# A minibinder for a Flavobacterium DUF306 domain-containing protein

Target, a DUF306 domain-containing protein from Flavobacterium: MIFKKLIKKSIVLTFIVFFFSCHSKVIKEKERLLNRKWMLVEMDSIPSEILIRNNAYIDMTIKNGEASAYLGCNKFNFSYQFKNSNTFSATNIISTKMFCEETAKIEEIFAKLIPKVNSFNATKAHQLELFINEKKKMRFVAADWD

Starting binder: QIKEIKRSKKYEKLFKRALKFIKQYNLKNGEQFVPVTENGEYEFVYVKGKLRLLHNGKLVKEEKL

The two are predicted to dock like this:
């Protein structure tokens, strides 16, 4: 009786570990599919034309967890993480410090928003949305989308 | 002593990020750049082959590249 109970607990524990391992691998594979070049098409109340005209983007294709960004003038880099199918964070943000009158406002807004972004949605094909506390702040389309 | 060690590790971490940033973008001498989320406390200056880290306007670390 005790021996059978011990074997059942071992079998259940083995299945639980297996499920966690398999589930974690699937989530990580899906998150790596998000490692694309993302063209910025919506940010707060900025007219989309300004973002598109300046070819604004976040590029996640170079190294997993490291991104570059460009909004028309200055170069940005940061570390990022997609986690648990809905969590996003950006840290270690660094940029050049050139004054460019045309893009200064959109670069300032991006610099204020990106460290505060805490979630994402990518359920629509070739789109990425970034949120602060459930409020959409940025939307992207994949650069390699026809 | 502990505060000094933590501060030194912070400077090293910032410096490594700046070196990576310079290499990735092939930045040139005379470029100025900043860690965005550090309350404006830090600034990098790349001049005459040297990378300098300023903390609140004071030079705290420098390395010839």
């Amino acid at each position: 009786m005790i021996f059978k109970k011990l074997i059942k607990k071992s079998i259940v524990l083995t299945f639980i570990v297996f499920f966690f391992s398999c589930h974690s691998k699937v989530i990580k594979e899906k998150e790596r599919l998000l490692n694309r070049k993302w063209m910025l098409v919506e940010m707060d109340s900025i007219p989309s034309e300004i973002l598109i005209r300046n070819n604004a983007y976040i590029d996640m294709t170079i190294k997993n967890g490291e991104a570059s960004a460009y909004l028309g003038c200055n170069k940005f880099n940061f570390s990022y993480q997609f986690k648990n199918s809905n969590t996003f964070s950006a840290t270690n943000i660094i940029s050049t410090k050139m004054f460019c009158e045309e893009t200064a406002k959109i670069e300032e807004i991006f610099a204020k928003l990106i460290p505060k972004v805490n979630s994402f949605n990518a359920t629509k094909a070739h789109q990425l949305e970034l949120f602060i506390n459930e409020k959409k702040k940025m939307r992207f389309v994949a650069a390699d989308w026809d | 002593q502990i505060k000094e060690i933590k501060r030194s590790k912070k400077y090293e971490k910032l410096f490594k990020r700046a070196l990576k940033f310079i290499k990735q973008y092939n930045l040139k001498n005379g470029e100025q750049f900043v860690p965005v989320t550090e309350n404006g406390e830090y600034e990098f200056v790349y001049v005459k082959g040297k990378l300098r880290l300023l903390h609140n306007g004071k030079l705290v670390k420098e390395e010839k590249l």

All structures and binding effects described here were computed by a prediction model, not measured in a laboratory.

## The binder's first strand and its neighbours

The first candidate replaced the binder's Gln32 with Glu, and its predicted engagement with the target was preserved. Gln32, in the first strand, made a backbone-to-backbone hydrogen bond with the target's Lys97. Glu kept that bond, leaned against the lysine and formed a salt bridge with it. Exposed salt bridges often gain little, because both charges must give up water, which may explain the tie. The starting binder remained the working design.

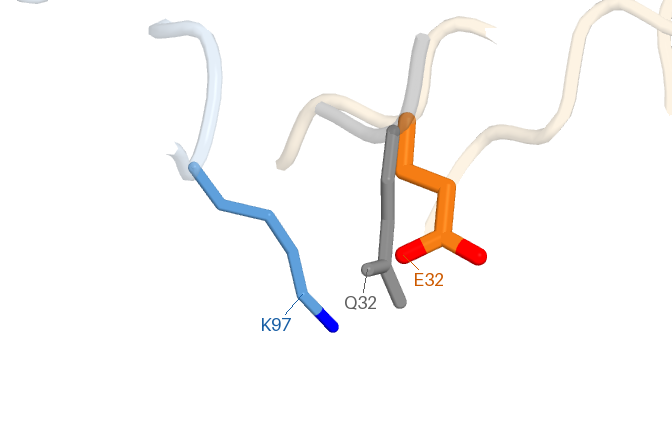
Gln32 to Glu beside the target's Lys97, with the old side chain gray, the new one orange and target residues blue. The close-ups each come from a single predicted structure, whose polar contacts are dashed; the discussion ignores those that don't recur across predictions.

Further along that strand, changing Pro35 to Ala increased the binder's predicted affinity. Pro35 had only grazed the target's Ile93 and Ile94, whereas Ala rested against Ile94. The binder's Val34 gained contact with Lys97, although Val36 lost its packing against Ile93, Ile94 and Ala111. Proline has a restricted backbone and no amide hydrogen, so removing it may have allowed a more regular strand. Ala35 was carried forward.

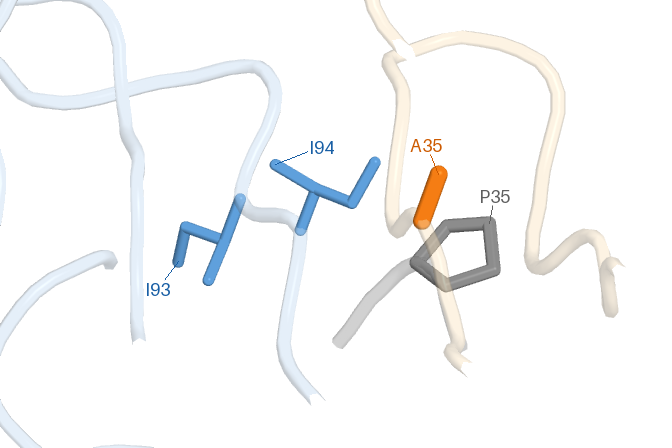
Pro35 to Ala, with the target's Ile93 and Ile94.

With Gln24 to Glu and Gln32 to Leu together, predicted binding suffered. The model could not place this binder reliably, so there were no new contacts to read. Gln24, on the first helix, had hydrogen-bonded to the target's Asn77. A glutamine amide can donate and accept hydrogen bonds, while a charged glutamate can only accept them. That may have mattered, but Leu32 could also have been responsible. Neither replacement was kept.

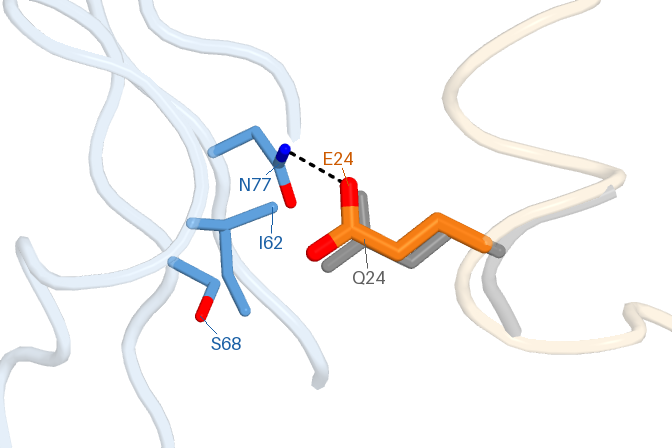
Gln24 to Glu, with the target's Ile62, Ser68 and Asn77.

The computed outcome for Gln24 to Gly, Val36 to Ile and Glu43 to Arg was a large loss against the working design. Again, no dependable binding arrangement emerged. Glycine has no side chain to reach the target's Asn77 and tends to loosen helices. Glu43, on the binder's second strand, had formed a salt bridge with the target's Lys97, which arginine would be expected to repel. Ile36 was a milder change at a position whose backbone paired with Ile93. Their effects could not be separated, and all were dropped.

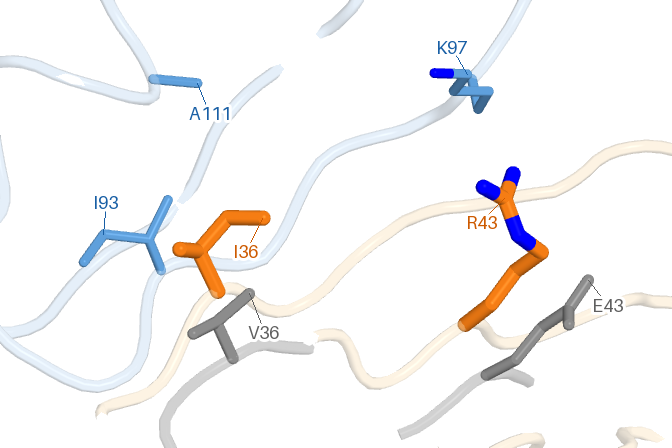
Val36 to Ile and Glu43 to Arg, with the target's Ile93, Lys97 and Ala111.

When the binder took on Phe33 to Met, its modelled engagement was enhanced. This first-strand phenylalanine had lain against the target's Ile94, while methionine only brushed Ile94, Ser95, Thr96 and Lys97. The contacts therefore did not explain the gain. A flexible, nonpolar chain may simply have fitted more easily than a rigid ring. Met33 joined the working design.

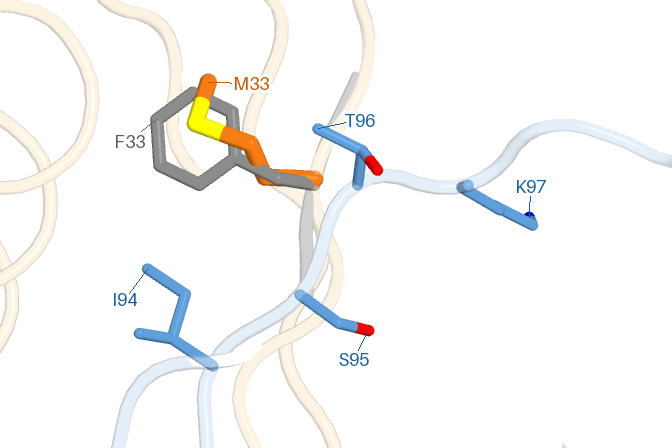
Phe33 to Met, with the target's Ile94, Ser95, Thr96 and Lys97.

The paired change of Ala18 to Ile and Val34 to Arg raised predicted affinity. On the helix, Ala18 had scarcely reached the target's Ile94, and the larger isoleucine settled against it. On the strand, Arg34 kept the backbone hydrogen bond to Ser95 and lay along Lys97, presumably using the hydrocarbon part of its side chain. Meanwhile, the binder's Arg17 lost a hydrogen bond to the Asn92 backbone, and Ala35 eased away from Ile94. Better nonpolar cover of Ile94 was a plausible benefit, though neither replacement was tested alone. Both were carried forward.

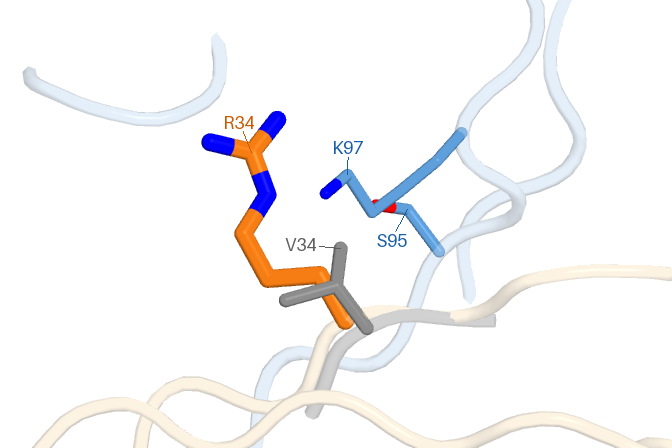
Val34 to Arg, with the target's Ser95 and Lys97.

## The helix face around Phe21

For Phe21 to Met, Arg34 to His and Ala35 to Asp, predicted binding suffered badly. The binder's Phe21 ring had spanned two target strands, touching Lys75, Phe76 and Asn77 on one and Ile94, Ser95 and Thr96 on the other. Methionine reached all but Thr96. His34 kept its predecessor's contacts and added a hydrogen bond to Ser95, while Asp35, like alanine, only skimmed Ile93 and Ile94. Arg17, Gln24 and Tyr25 even gained contacts, so the size of the loss was not evident from contacts alone. Losing the flat ring, or putting a charge near the target's isoleucines, may have been costly. The working design stood.

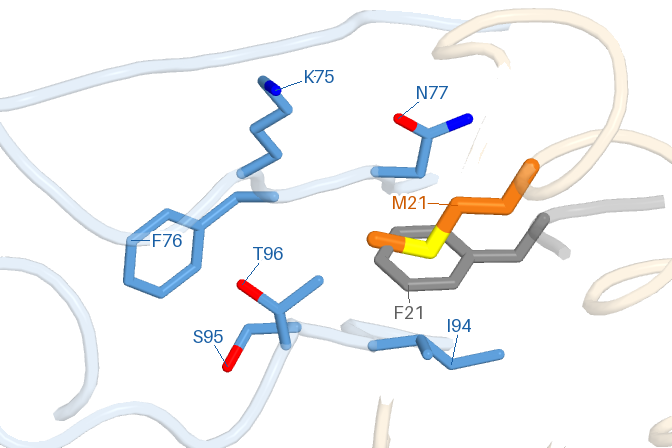
Phe21 to Met, with the target's Lys75, Phe76, Asn77, Ile94, Ser95 and Thr96.

The computed result for Arg17 to Glu with Phe21 to Met was a large loss. Arg17, on the same helix, had formed a salt bridge with the target's Glu66, hydrogen-bonded to Ser79 and touched Asn92. Glu17 touched Ile94 instead and brought a negative charge close to Glu66. Met21 missed both Asn77 and Thr96. The binder's Lys20 gained a salt bridge to Glu66, and Met33 moved against Ser95 and Thr96, apparently without compensating. Charge repulsion and poorer coverage at position 21 were both plausible causes, and neither replacement was kept.

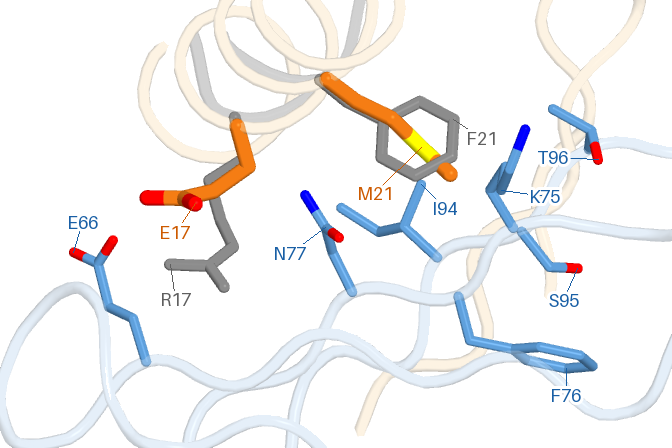
Phe21 to Met and Arg17 to Glu, with the target's Glu66, Lys75, Phe76, Asn77, Ile94, Ser95 and Thr96.

When the binder took on Gln24 to Asn and Ala35 to Phe, its predicted engagement was severely impaired. Asparagine is one carbon shorter than glutamine, and it lost the hydrogen bond to the target's Asn77 without finding another steady partner. Phe35 pressed against Ile94 and Thr96, where alanine had made only light contact near Ile94. The binder's Tyr25 also lost its bond to Asn77 and Arg34 left Lys97, while Arg17 gained bonds to Asn77 and Asn92. This rearrangement suggested that the bulky ring, the shortened amide or both had shifted the binder. The pair was dropped.

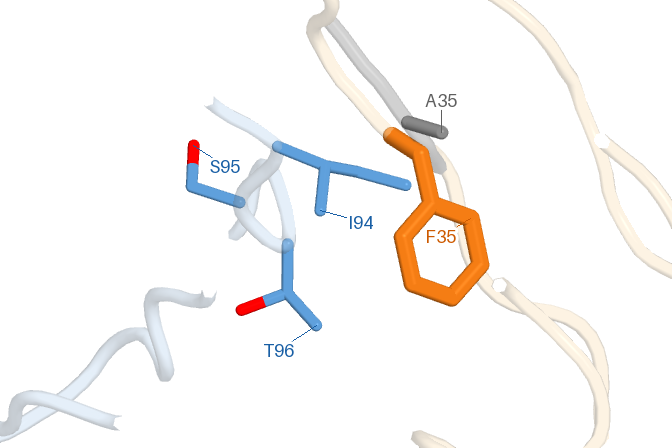
Ala35 to Phe, with the old binder laid onto the new pose and the target's Ile94, Ser95 and Thr96 shown.

Changing Phe21 to Tyr and Ala35 to Met sharply decreased predicted affinity. No trustworthy placement was found for this candidate. Tyrosine adds a hydroxyl to a ring that was already closely surrounded by target residues, where it might have lacked room or a partner. Methionine could likewise have crowded the space that Ala35 occupied beside Ile93 and Ile94. Both explanations remained conjecture, and the working design was unchanged.

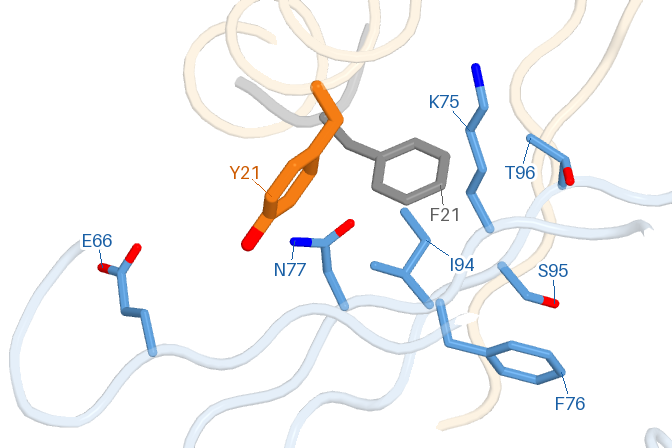
Phe21 to Tyr, with the target's Glu66, Lys75, Phe76, Asn77, Ile94, Ser95 and Thr96.

With Phe21 to Leu and Arg34 to Trp, modelled binding fell steeply. Of the target residues around the phenylalanine ring, leucine reached only Asn77 and Ile94. Trp34 retained the backbone bond to Ser95 and the contact with Lys97. The binder's Gln24 and Tyr25 both lost their hydrogen bonds to Asn77, although Arg17 gained one, Tyr25 bonded to the Phe76 backbone and Lys20 paired with Glu66. The ring may have helped position the helix for its polar contacts, though a cost from Trp34 could not be excluded. Neither replacement was retained.

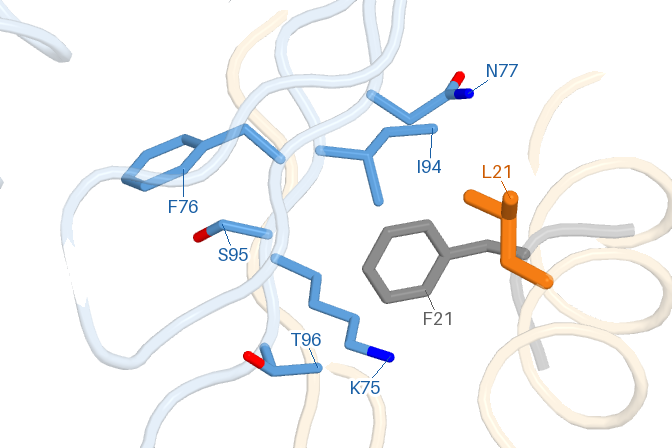
Phe21 to Leu, with the target's Lys75, Phe76, Asn77, Ile94, Ser95 and Thr96.

The predicted outcome for Phe21 to Gln, Gln32 to Arg and Val36 to Lys was a heavy loss. The model settled on no reliable complex. Glutamine put a polar group where the ring had been, Arg32 added positive charge beside the target's Lys97, and Lys36 put a charge next to the nonpolar Ile93. Any of these could have been harmful, and all were discarded.

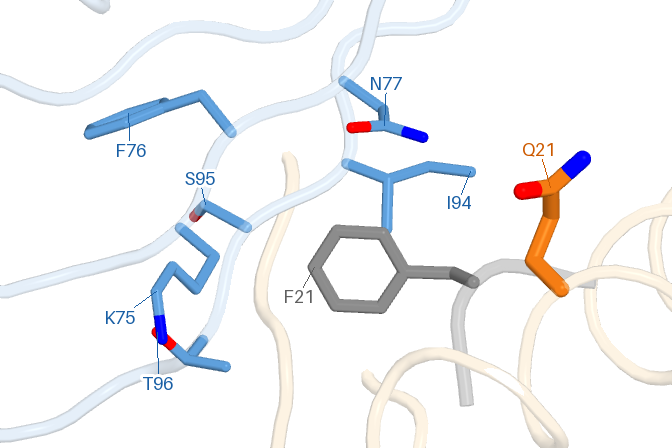
Phe21 to Gln, with the variant laid onto the earlier design's pose and the target's Lys75, Phe76, Asn77, Ile94, Ser95 and Thr96 shown.

## The margins of the helix and strand

When the binder took on Arg17 to Ile, Gln32 to Thr and Val36 to Ile, its predicted engagement was enhanced. Ile17 gave up arginine's bonds to the target's Glu66 and Ser79, kept the contact with Asn92 and added one with Ile94. Thr32 preserved the backbone bond to Lys97. Ile36 preserved the backbone bond to Ile93 and also nestled against Ile93 and Ala111, while the binder's Phe21 lost touch with Phe76. Added nonpolar packing, perhaps helped by threonine's preference for strands, seemed to outweigh the lost polar bonds, although no single replacement could be credited. Ile36 had also appeared in an earlier large loss, which now looked more likely to have come from Gly24 or Arg43. All three replacements entered the working design.

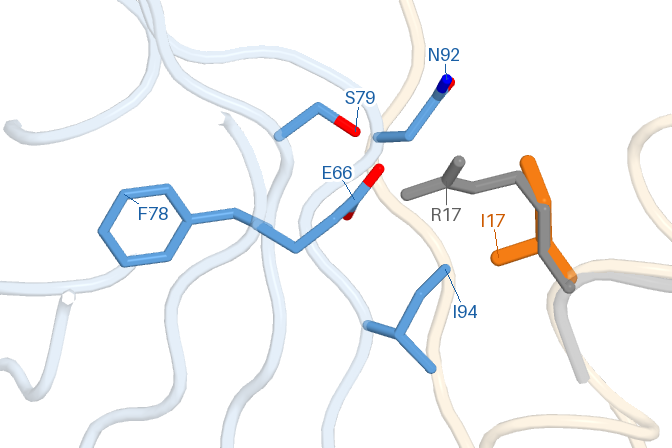
Arg17 to Ile, with the target's Glu66, Phe78, Ser79, Asn92 and Ile94.

Changing Leu27 to Ile did not appreciably alter predicted affinity. Leu27, in the loop after the helix, had rested on the target's Thr96, and isoleucine, which branches closer to the backbone, only grazed it. The tie suggested that close packing here contributed little. Leu27 stayed.

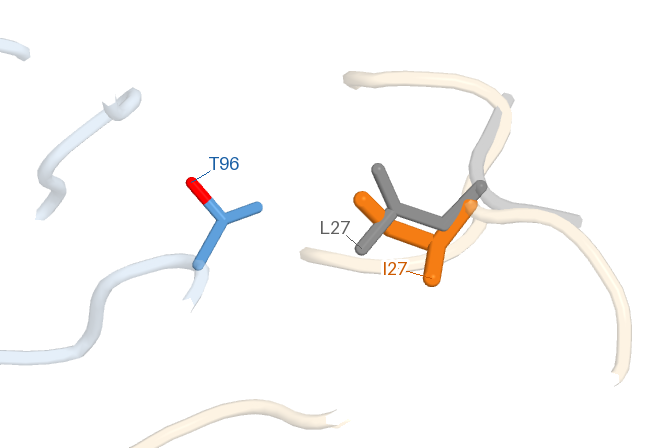
Leu27 to Ile, with the target's Thr96.

With Met33 to Arg, predicted binding suffered greatly. Methionine had only lightly touched the target's Ser95, Thr96 and Lys97, yet the arginine candidate could not be placed with any certainty. Because this replacement came alone, the loss belonged to position 33. Phe and Met are both nonpolar, so a positive charge may have been poorly accommodated near Lys97, or may have disturbed the binder's own packing. Met33 stayed.

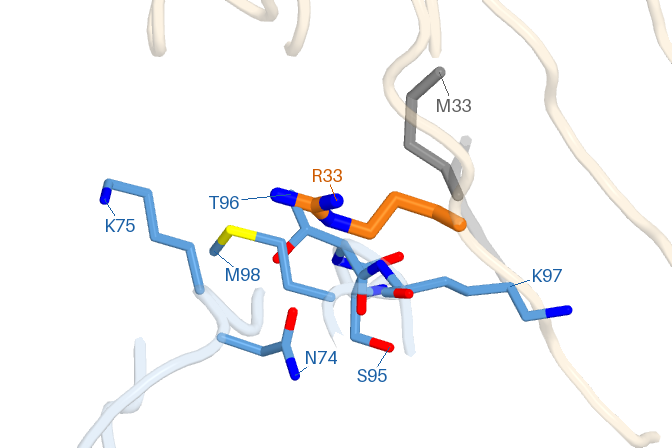
Met33 to Arg, with the variant laid onto the earlier design's pose and the target's Asn74, Lys75, Ser95, Thr96, Lys97 and Met98 shown.

The computed outcome for Thr32 to Glu was a wash. Glu kept the backbone hydrogen bond to the target's Lys97 and added side-chain contact with it. As with the earlier Gln32 to Glu, touching this lysine more closely brought no clear benefit, suggesting that the backbone bond was the main contribution here. Thr32 stayed.

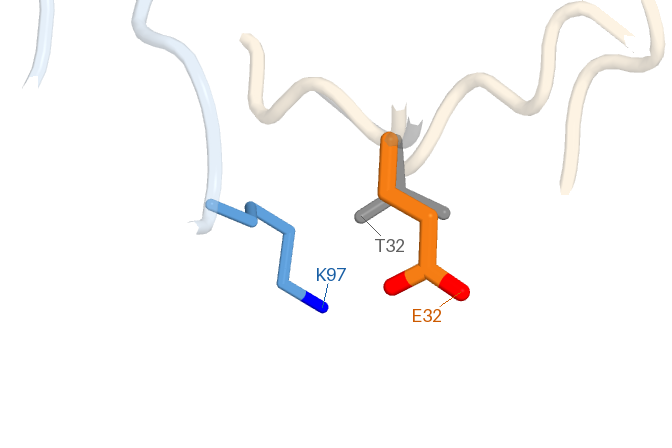
Thr32 to Glu, with the target's Lys97.

## The whole interface

The best design carried Ile17, Ile18, Thr32, Met33, Arg34, Ala35 and Ile36. It was predicted to bind far better than the starting binder, and its interface was modelled with confidence.

Final binder: QIKEIKRSKKYEKLFKIILKFIKQYNLKNGETMRAITENGEYEFVYVKGKLRLLHNGKLVKEEKL

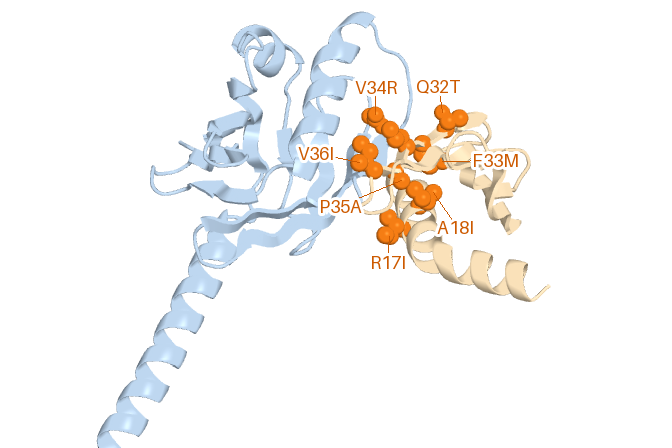
The final complex, with the target pale blue, the binder pale orange and side chains that differ from the start as orange spheres.

The predictions favored a binder strand paired with the target's edge, with the backbones of positions 32, 34 and 36 bonded to Lys97, Ser95 and Ile93, respectively. Along that strand, they favored flexible, nonpolar Met at 33 and small Ala at 35. Position 32 accepted Gln, Thr or Glu. In the best design, Arg34 lay along the target's Lys97, Glu43 formed a salt bridge with that lysine, and Ile36 covered Ile93 and Ala111.

On the helix, the predictions favored Phe21 bridging the target's two strands, with nonpolar Ile17 and Ile18 against Ile94, and Gln24 and Tyr25 hydrogen-bonded to Asn77. Every candidate that replaced Phe21 or Gln24 fared worse, though each carried other changes too.

The clearest things to avoid, by these predictions, were Arg at 33 and Pro at 35, each compared through a single replacement. Combined replacements also cautioned against bulk or charge at 35, Lys at 36, negative charge at 17 near the target's Glu66, and positive charge at 32 or 43 near its Lys97.